Antibody Fv designs against a Bacillales phage tail assembly protein

One glutamate stood out on the target, a phage tail assembly protein from Bacillales: it sat in an acidic loop and met side chains from both antibody chains. Nearby helices presented a mix of hydrophobic residues and more glutamates. All structures and binding outcomes here were computed, with nothing measured in the laboratory.

Target: MSKNDVVMIELDRPRELRYGHKAIKRLLAMTGKDIENLSTEDLDLEDLEKYLYCGLLSDARDNNETLTLEQMEDLLDQAPSFAELIEKMNHALESAFGEMVEGNEPVGKQPKTKASPGKSR

Starting Fv: VH: QVQLVQSGAEVKKPGASVKVSCKASGYTFTRHYMHWVRQAPGQGLEWMGYIDLYNGNTKYNEKFKGKATMTSDTSASTAYMELSSLRSDDTAVYYCARSRWFNLAMDYWGQGTTVTVSS VL: DIVMTQSPSTLSASVGDRVTITCKASQSIFVFLAWYQQKPGKAPKLLISDAEILRSGVPSRFSGSGSGTEFTLTISSLQPDDFATYFCQQSLSRPFTFGQGTKLEIK

Structure prediction before any mutation:
Amino acid sequence: MSKNDVVMIELDRPRELRYGHKAIKRLLAMTGKDIENLSTEDLDLEDLEKYLYCGLLSDARDNNETLTLEQMEDLLDQAPSFAELIEKMNHALESAFGEMVEGNEPVGKQPKTKASPGKSR
Amino acid sequence: QVQLVQSGAEVKKPGASVKVSCKASGYTFTRHYMHWVRQAPGQGLEWMGYIDLYNGNTKYNEKFKGKATMTSDTSASTAYMELSSLRSDDTAVYYCARSRWFNLAMDYWGQGTTVTVSS
Amino acid sequence: DIVMTQSPSTLSASVGDRVTITCKASQSIFVFLAWYQQKPGKAPKLLISDAEILRSGVPSRFSGSGSGTEFTLTISSLQPDDFATYFCQQSLSRPFTFGQGTKLEIK
Repeated sequence: MSKNDVVMIELDRPRELRYGHKAIKRLLAMTGKDIENLSTEDLDLEDLEKYLYCGLLSDARDNNETLTLEQMEDLLDQAPSFAELIEKMNHALESAFGEMVEGNEPVGKQPKTKASPGKSR
Repeated sequence: QVQLVQSGAEVKKPGASVKVSCKASGYTFTRHYMHWVRQAPGQGLEWMGYIDLYNGNTKYNEKFKGKATMTSDTSASTAYMELSSLRSDDTAVYYCARSRWFNLAMDYWGQGTTVTVSS
Repeated sequence: DIVMTQSPSTLSASVGDRVTITCKASQSIFVFLAWYQQKPGKAPKLLISDAEILRSGVPSRFSGSGSGTEFTLTISSLQPDDFATYFCQQSLSRPFTFGQGTKLEIK
């Protein structure tokens, strides 16, 4: 329901998955995708690792850790399931794009802007 | 609640066109796809394509390129699919269905529009 | 195109039974699989996304499992409301193909 929920994923420890502006820019650079093509369509395992890496960087920084892309295979193997990784990633990305596209009118809906309550910021 | 309401049943002759509408209501939108899915009588489901409701970009199942044209009208909260050069084997129920662009499972469906093509 | 093959095509079962429906992809789709329920004359209803994630409002007797090429939908204790046709669909690569369907009938 709420696009502002904190998204946590169980790995070696509970980690926050969050896509701020910097994370999105890095993700676009690393994948070579346009912002409009960040869907899960045609996603491969290397892209998944990049998506999750970028989303975990703020948690790593907040915990005084250095997280590298090379560590992602081992880190992600600790998740409860692959499906949960995808669901959490999708949830966090949807939250981020609500913040990035705030004010745009949806097809089938009168304008209704939702602001983040700042729960994970 | 989210609702997708489609236009009514159509009876057409071979060679005609039909335009099916799908009016959306009841949700807070940031970005979604509208898919179109057909179901011939007594048959399974077949994905026809989608339109990105944010920017109007379309992707078609190759089988339906040239047959189907998908459009949207943001001010009317309505997606459209036009089928051209109708043949009897275009007789089917046509559904609109919504997905989020980060989760392509179709979480809400219209009630379906029956298109009958007969001479 | 990724071919989705369901088995069985028709399944007869009694209220209270545990039933399992299988969906096989012609190539790996990781977990990008959804399950839908369709009753006669009605639109499909999404039950499960990402192979195993139960959608809000769907009874907990429904569960999904699998990854890669083989997936199952399980109903742990069949109820009268569950008689329907079930479809899997992959959402990794266009065209987003459906399985041919499994009709679940009361015995």

Numbering runs sequentially along each chain rather than by an antibody scheme. The glutamate was target E41, held by heavy-chain Y50 and L104 and light-chain R94 and F96. The starting Fv served as the first running best.

Design 1. Light-chain E52->T, in CDR-L2, was predicted to impair binding severely. The glutamate had hydrogen-bonded to target S81 and rested against target A83. Threonine may have been too short to reach the serine, but the variant could not be placed reliably on the target, so its contacts were unknown.

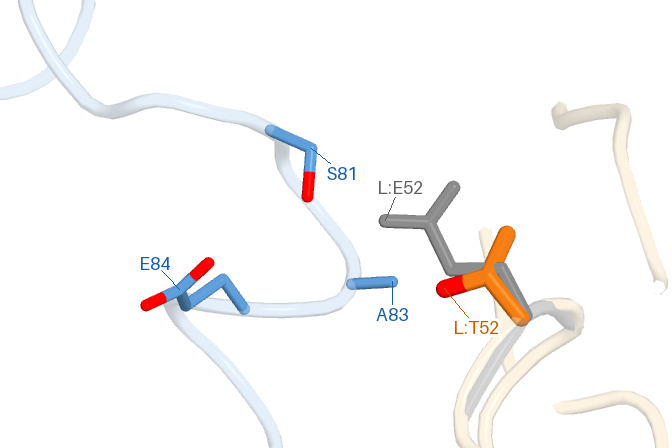
Light-chain E52->T laid onto the earlier pose, with the old side chain gray, the new one orange and target S81, A83 and E84 blue. These views use one predicted model apiece and draw its polar contacts as dashes; the text counts only contacts that most of the models share.

Design 2. Heavy-chain Y54->D, in CDR-H2, gave a large predicted loss. The tyrosine had only grazed target V101, and the aspartate variant settled into no dependable pose. With so little contact to lose, the likelier cause was the negative charge brought toward an already acidic surface.

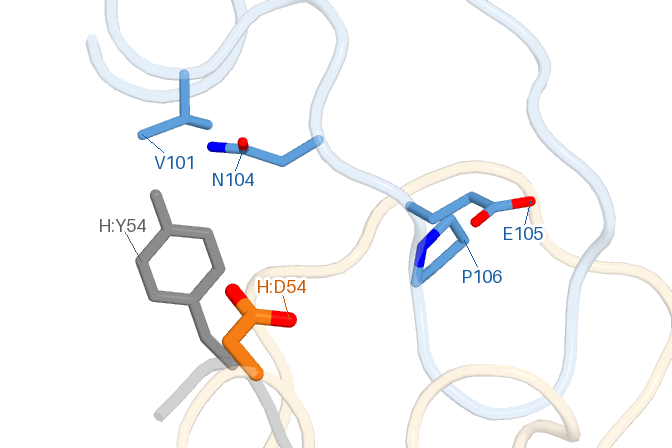
Heavy-chain Y54->D laid onto the earlier pose, with target V101, N104, E105 and P106.

Design 3. With heavy-chain R100->D, in CDR-H3, the modelled interaction got much weaker. The arginine had lain against target E94 and formed a salt bridge with it. No trustworthy pose emerged for the variant, but an aspartate there would probably have repelled that glutamate. The starting Fv remained the running best.

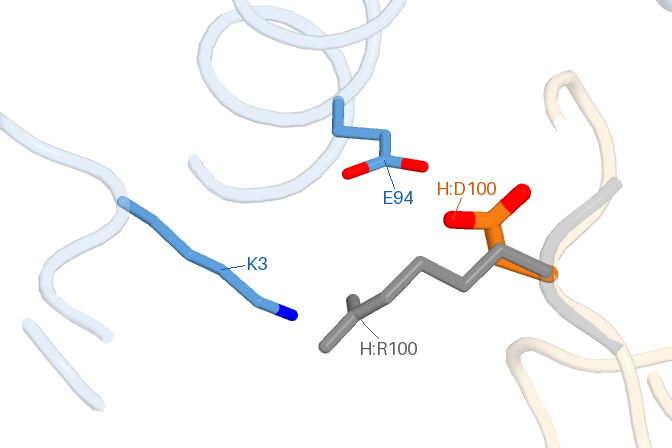
Heavy-chain R100->D laid onto the earlier pose, with target K3 and E94.

Design 4. Heavy-chain Y54->R gave a large predicted gain and became the running best. Where tyrosine had brushed target V101, arginine hydrogen-bonded to the backbone of target E36. The pose shifted, bringing heavy-chain R31 against target G98 and heavy-chain W101 against target V101. Set beside the aspartate result, this suggested that a long, positive hydrogen-bond donor suited the acidic surroundings.

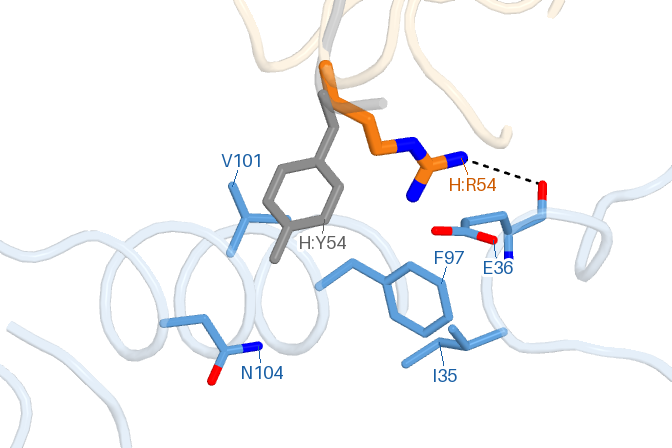
Heavy-chain Y54->R with target I35, E36, F97 and V101.

Design 5. Heavy-chain R100->G was predicted to improve binding and was carried forward. Glycine gave up the salt bridge and scarcely reached target E94, but its neighbours gained contacts. Heavy-chain F102 and N103 made backbone hydrogen bonds to target T40 and E94, respectively, and heavy-chain W101 met target G98. Target E87 lost both a salt bridge with light-chain R55 and an unfavorable approach to light-chain D50. Glycine perhaps let the loop settle closer without the repulsion expected from aspartate.

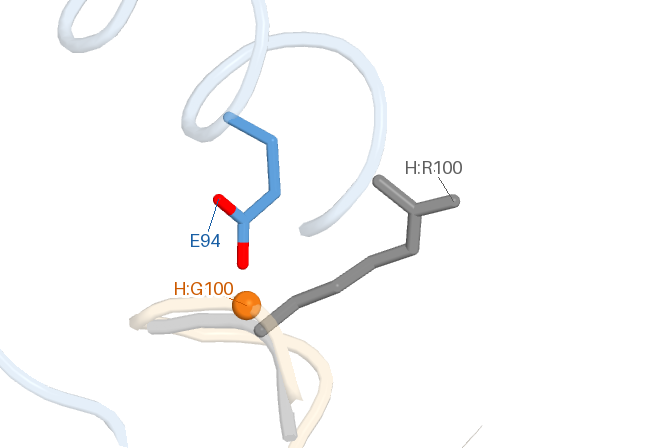
Heavy-chain R100->G with target E94.

Design 6. Heavy-chain W101->Y, in CDR-H3, was expected to make a weaker binder and was set aside. Tyrosine kept the backbone hydrogen bond to target E94 and the contact with target F97, but no longer covered target G98 and V101. The pose moved, and light-chain F30 came away from target F82. A single ring seemed too small to span this stretch of helix.

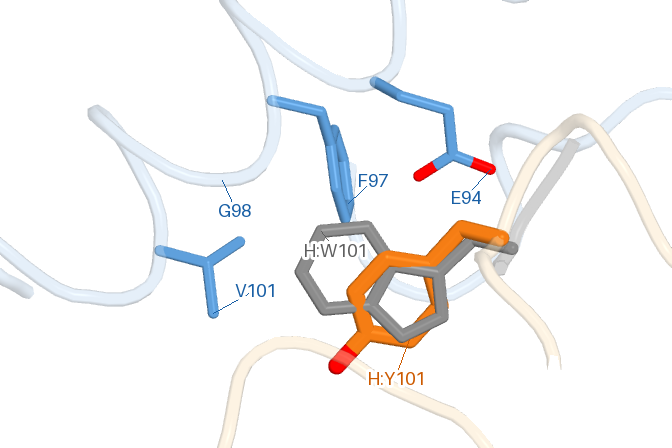
Heavy-chain W101->Y with target E94, F97, G98 and V101.

Design 7. After light-chain F32->W, in CDR-L1, the modelled interaction got far weaker. Phenylalanine had nestled against target T40 and I86, whereas tryptophan, in a shifted pose, touched target A83 and hydrogen-bonded to target E87. Heavy-chain R31 lost its salt bridge to target E102, and light-chain F30 and V31 parted from target F82 and A83. The larger ring probably did not fit the original space.

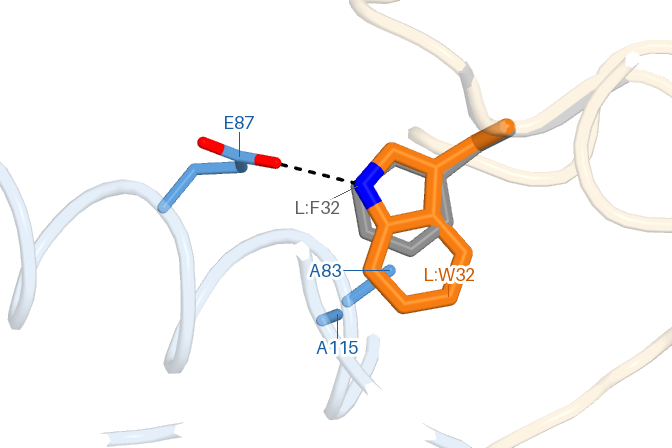
Light-chain F32->W, the old binder laid onto the new pose, with target A83, E87 and A115.

Design 8. Light-chain F30->I, also in CDR-L1, brought a predicted gain and joined the running best. Isoleucine retained the contacts with target L45 and F82 and added target D44 and L48, while light-chain F32 also reached that last leucine. A compact, branched side chain apparently fitted this largely hydrophobic patch more snugly than a flat ring.

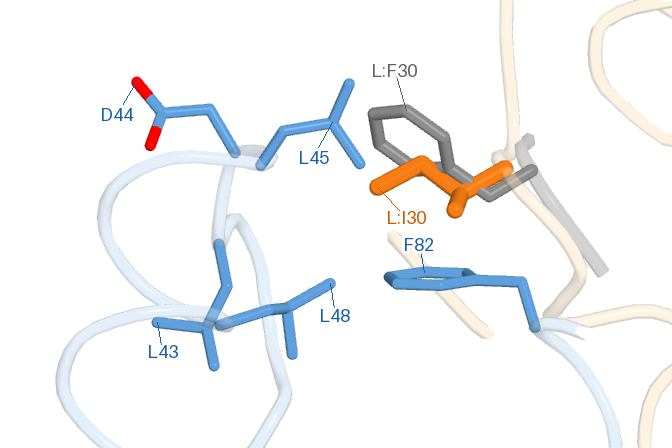
Light-chain F30->I with target D44, L45, L48 and F82.

Design 9. Heavy-chain N55->H, in CDR-H2, was predicted to impair binding greatly. In the running best the asparagine only skimmed target E36, and histidine made fuller contact with it. However, the pose shifted, and packing was lost between heavy-chain R31 and target E102 and between heavy-chain W101 and target G98. Making room for the ring may have drawn the other heavy-chain loops off their helix.

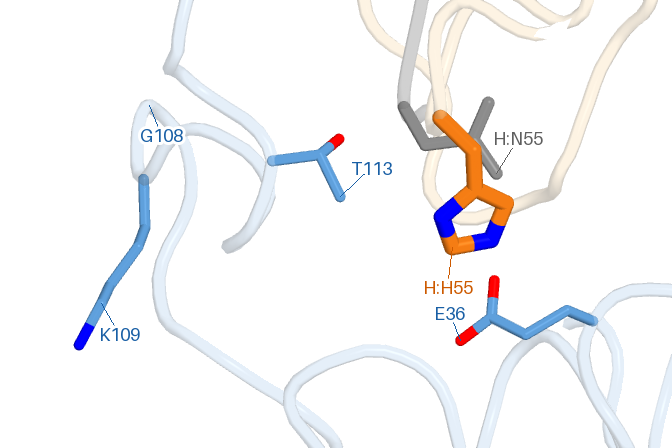
Heavy-chain N55->H with target E36, G108, K109 and T113.

Design 10. Light-chain L92->H, in CDR-L3, produced a predicted loss. Histidine preserved the packing and backbone-to-backbone hydrogen bond with target D42 and added a bond to the backbone of target L43. Heavy-chain R54 also regained contact with target E36. Those additions may have been outweighed by lost packing of heavy-chain W101 against target G98 and light-chain R94 against target E41.

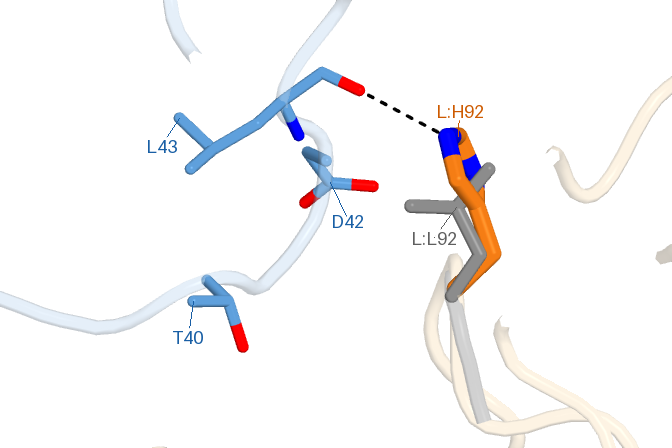
Light-chain L92->H with target T40, D42 and L43.

Design 11. Heavy-chain N57->R, in CDR-H2, left predicted binding about the same and was not kept. Asparagine had hardly touched target E36, while arginine hydrogen-bonded to that residue's backbone and to target N37. The new bonds possibly did no more than repay the cost of ordering a flexible side chain and stripping away its water.

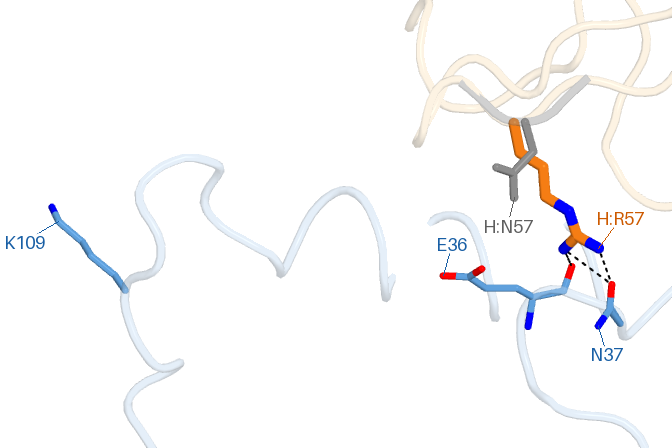
Heavy-chain N57->R with target E36, N37 and K109.

Design 12. With heavy-chain Y33->H, in CDR-H1, the modelled interaction was essentially unchanged in strength, and the running best stood. Tyrosine had made glancing contact with target E41, and histidine found no steady partner. Heavy-chain R31 gained a hydrogen bond to the backbone of target E94, and heavy-chain N103 met target N90. The edited side chain appeared to contribute little directly.

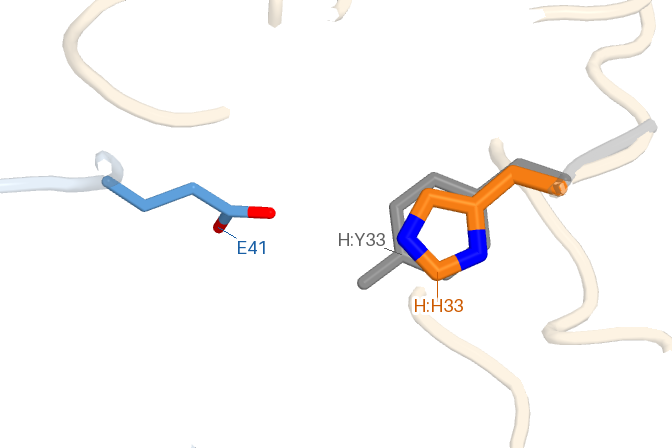
Heavy-chain Y33->H with target E41.

Design 13. Light-chain D50->K, in CDR-L2, was expected to yield a weaker binder. Aspartate had sat at the fringe of target A83, I86, E87 and N90. Lysine packed against target E94 and formed a salt bridge with it, but in a different pose. The new charge pair presumably could not make up for leaving the earlier arrangement.

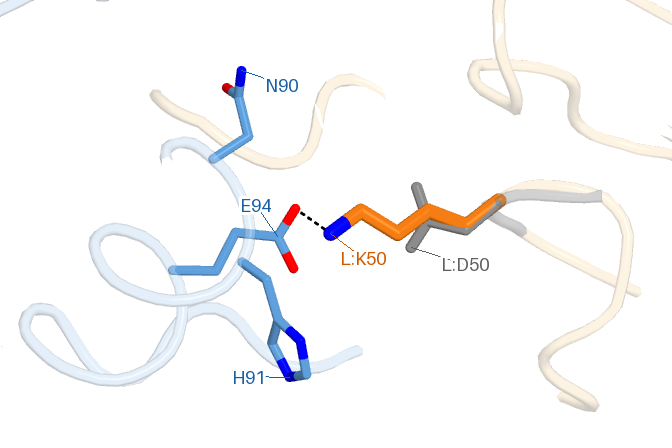
Light-chain D50->K, the old binder laid onto the new pose, with target N90, H91 and E94.

Design 14. Heavy-chain F102->Y, in CDR-H3, caused a large predicted loss. Phenylalanine had lodged among target L38, S39, T40, N90, L93, E94 and F97, with backbone hydrogen bonds to target T40 and E94. The variant docked differently, its tyrosine bonding to target R26 and E49 and lying against target Y53, L69 and M72. The original pocket probably had no room or polar partner for the added hydroxyl.

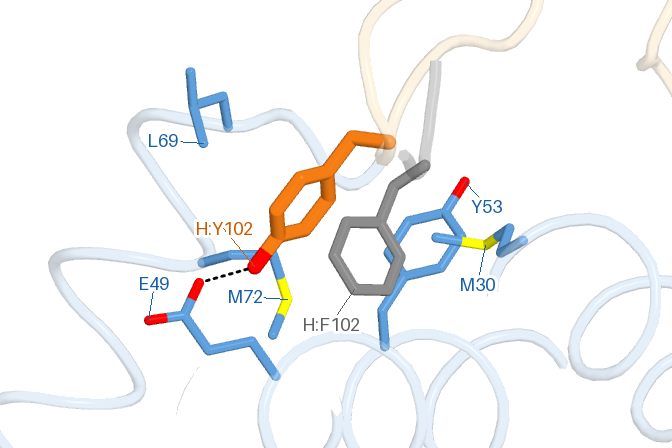
Heavy-chain F102->Y, the old binder laid onto the new pose, with target E49, Y53, L69 and M72.

Design 15. Light-chain I53->R, in CDR-L2, was predicted to impair binding sharply. Arginine kept the packing against target E87 and added a salt bridge, while heavy-chain F102 gained a backbone bond to target N90 and light-chain L92 reached target L43. However, heavy-chain R31 and W101 both left target G98, and the tryptophan lost its backbone bond to target E94. The loosened heavy-chain grip likely cost more than the charge pair supplied.

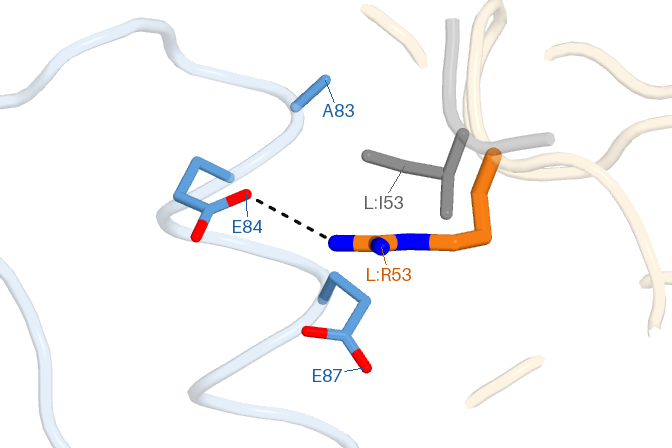
Light-chain I53->R with target A83, E84 and E87.

The best overall was design 8, which carried heavy-chain Y54->R and R100->G with light-chain F30->I. It was expected to be a far stronger binder than the starting Fv, and its interface was modelled with confidence.

Final Fv: VH: QVQLVQSGAEVKKPGASVKVSCKASGYTFTRHYMHWVRQAPGQGLEWMGYIDLRNGNTKYNEKFKGKATMTSDTSASTAYMELSSLRSDDTAVYYCARSGWFNLAMDYWGQGTTVTVSS VL: DIVMTQSPSTLSASVGDRVTITCKASQSIIVFLAWYQQKPGKAPKLLISDAEILRSGVPSRFSGSGSGTEFTLTISSLQPDDFATYFCQQSLSRPFTFGQGTKLEIK

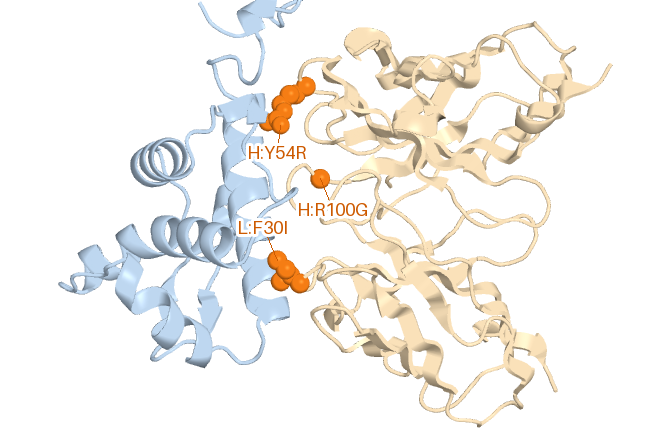
The whole final complex, with the target pale blue, the binder pale orange and the side chains that differ from the start as orange spheres.

The predictions favored a closely fitted hydrophobic core. In the heavy chain, that meant phenylalanine at 102 between the target's loop and helix, tryptophan at 101 across target F97, G98 and V101, and glycine at 100. In the light chain, it meant isoleucine at 30 and phenylalanine at 32, which with V31 covered target L45, L48, F82 and I86.

Around that core, the models preferred light-chain E52 by target S81, light-chain I53 against target E87 and light-chain L92 along target D42. Arginine did best at heavy-chain 54, although its bond to target E36 did not persist in the final model. Heavy-chain Y50 and light-chain R94 held target E41, and heavy-chain R31 paired with target E102, but those positions were never varied.

The predictions disfavored new acids at heavy-chain 54 and 100, a smaller ring at heavy-chain 101, and extra bulk at heavy-chain 55 and 102 or light-chain 32. Acidic as the site was, they favored keeping CDR-H3 seated against the target over adding salt bridges from CDR-L2.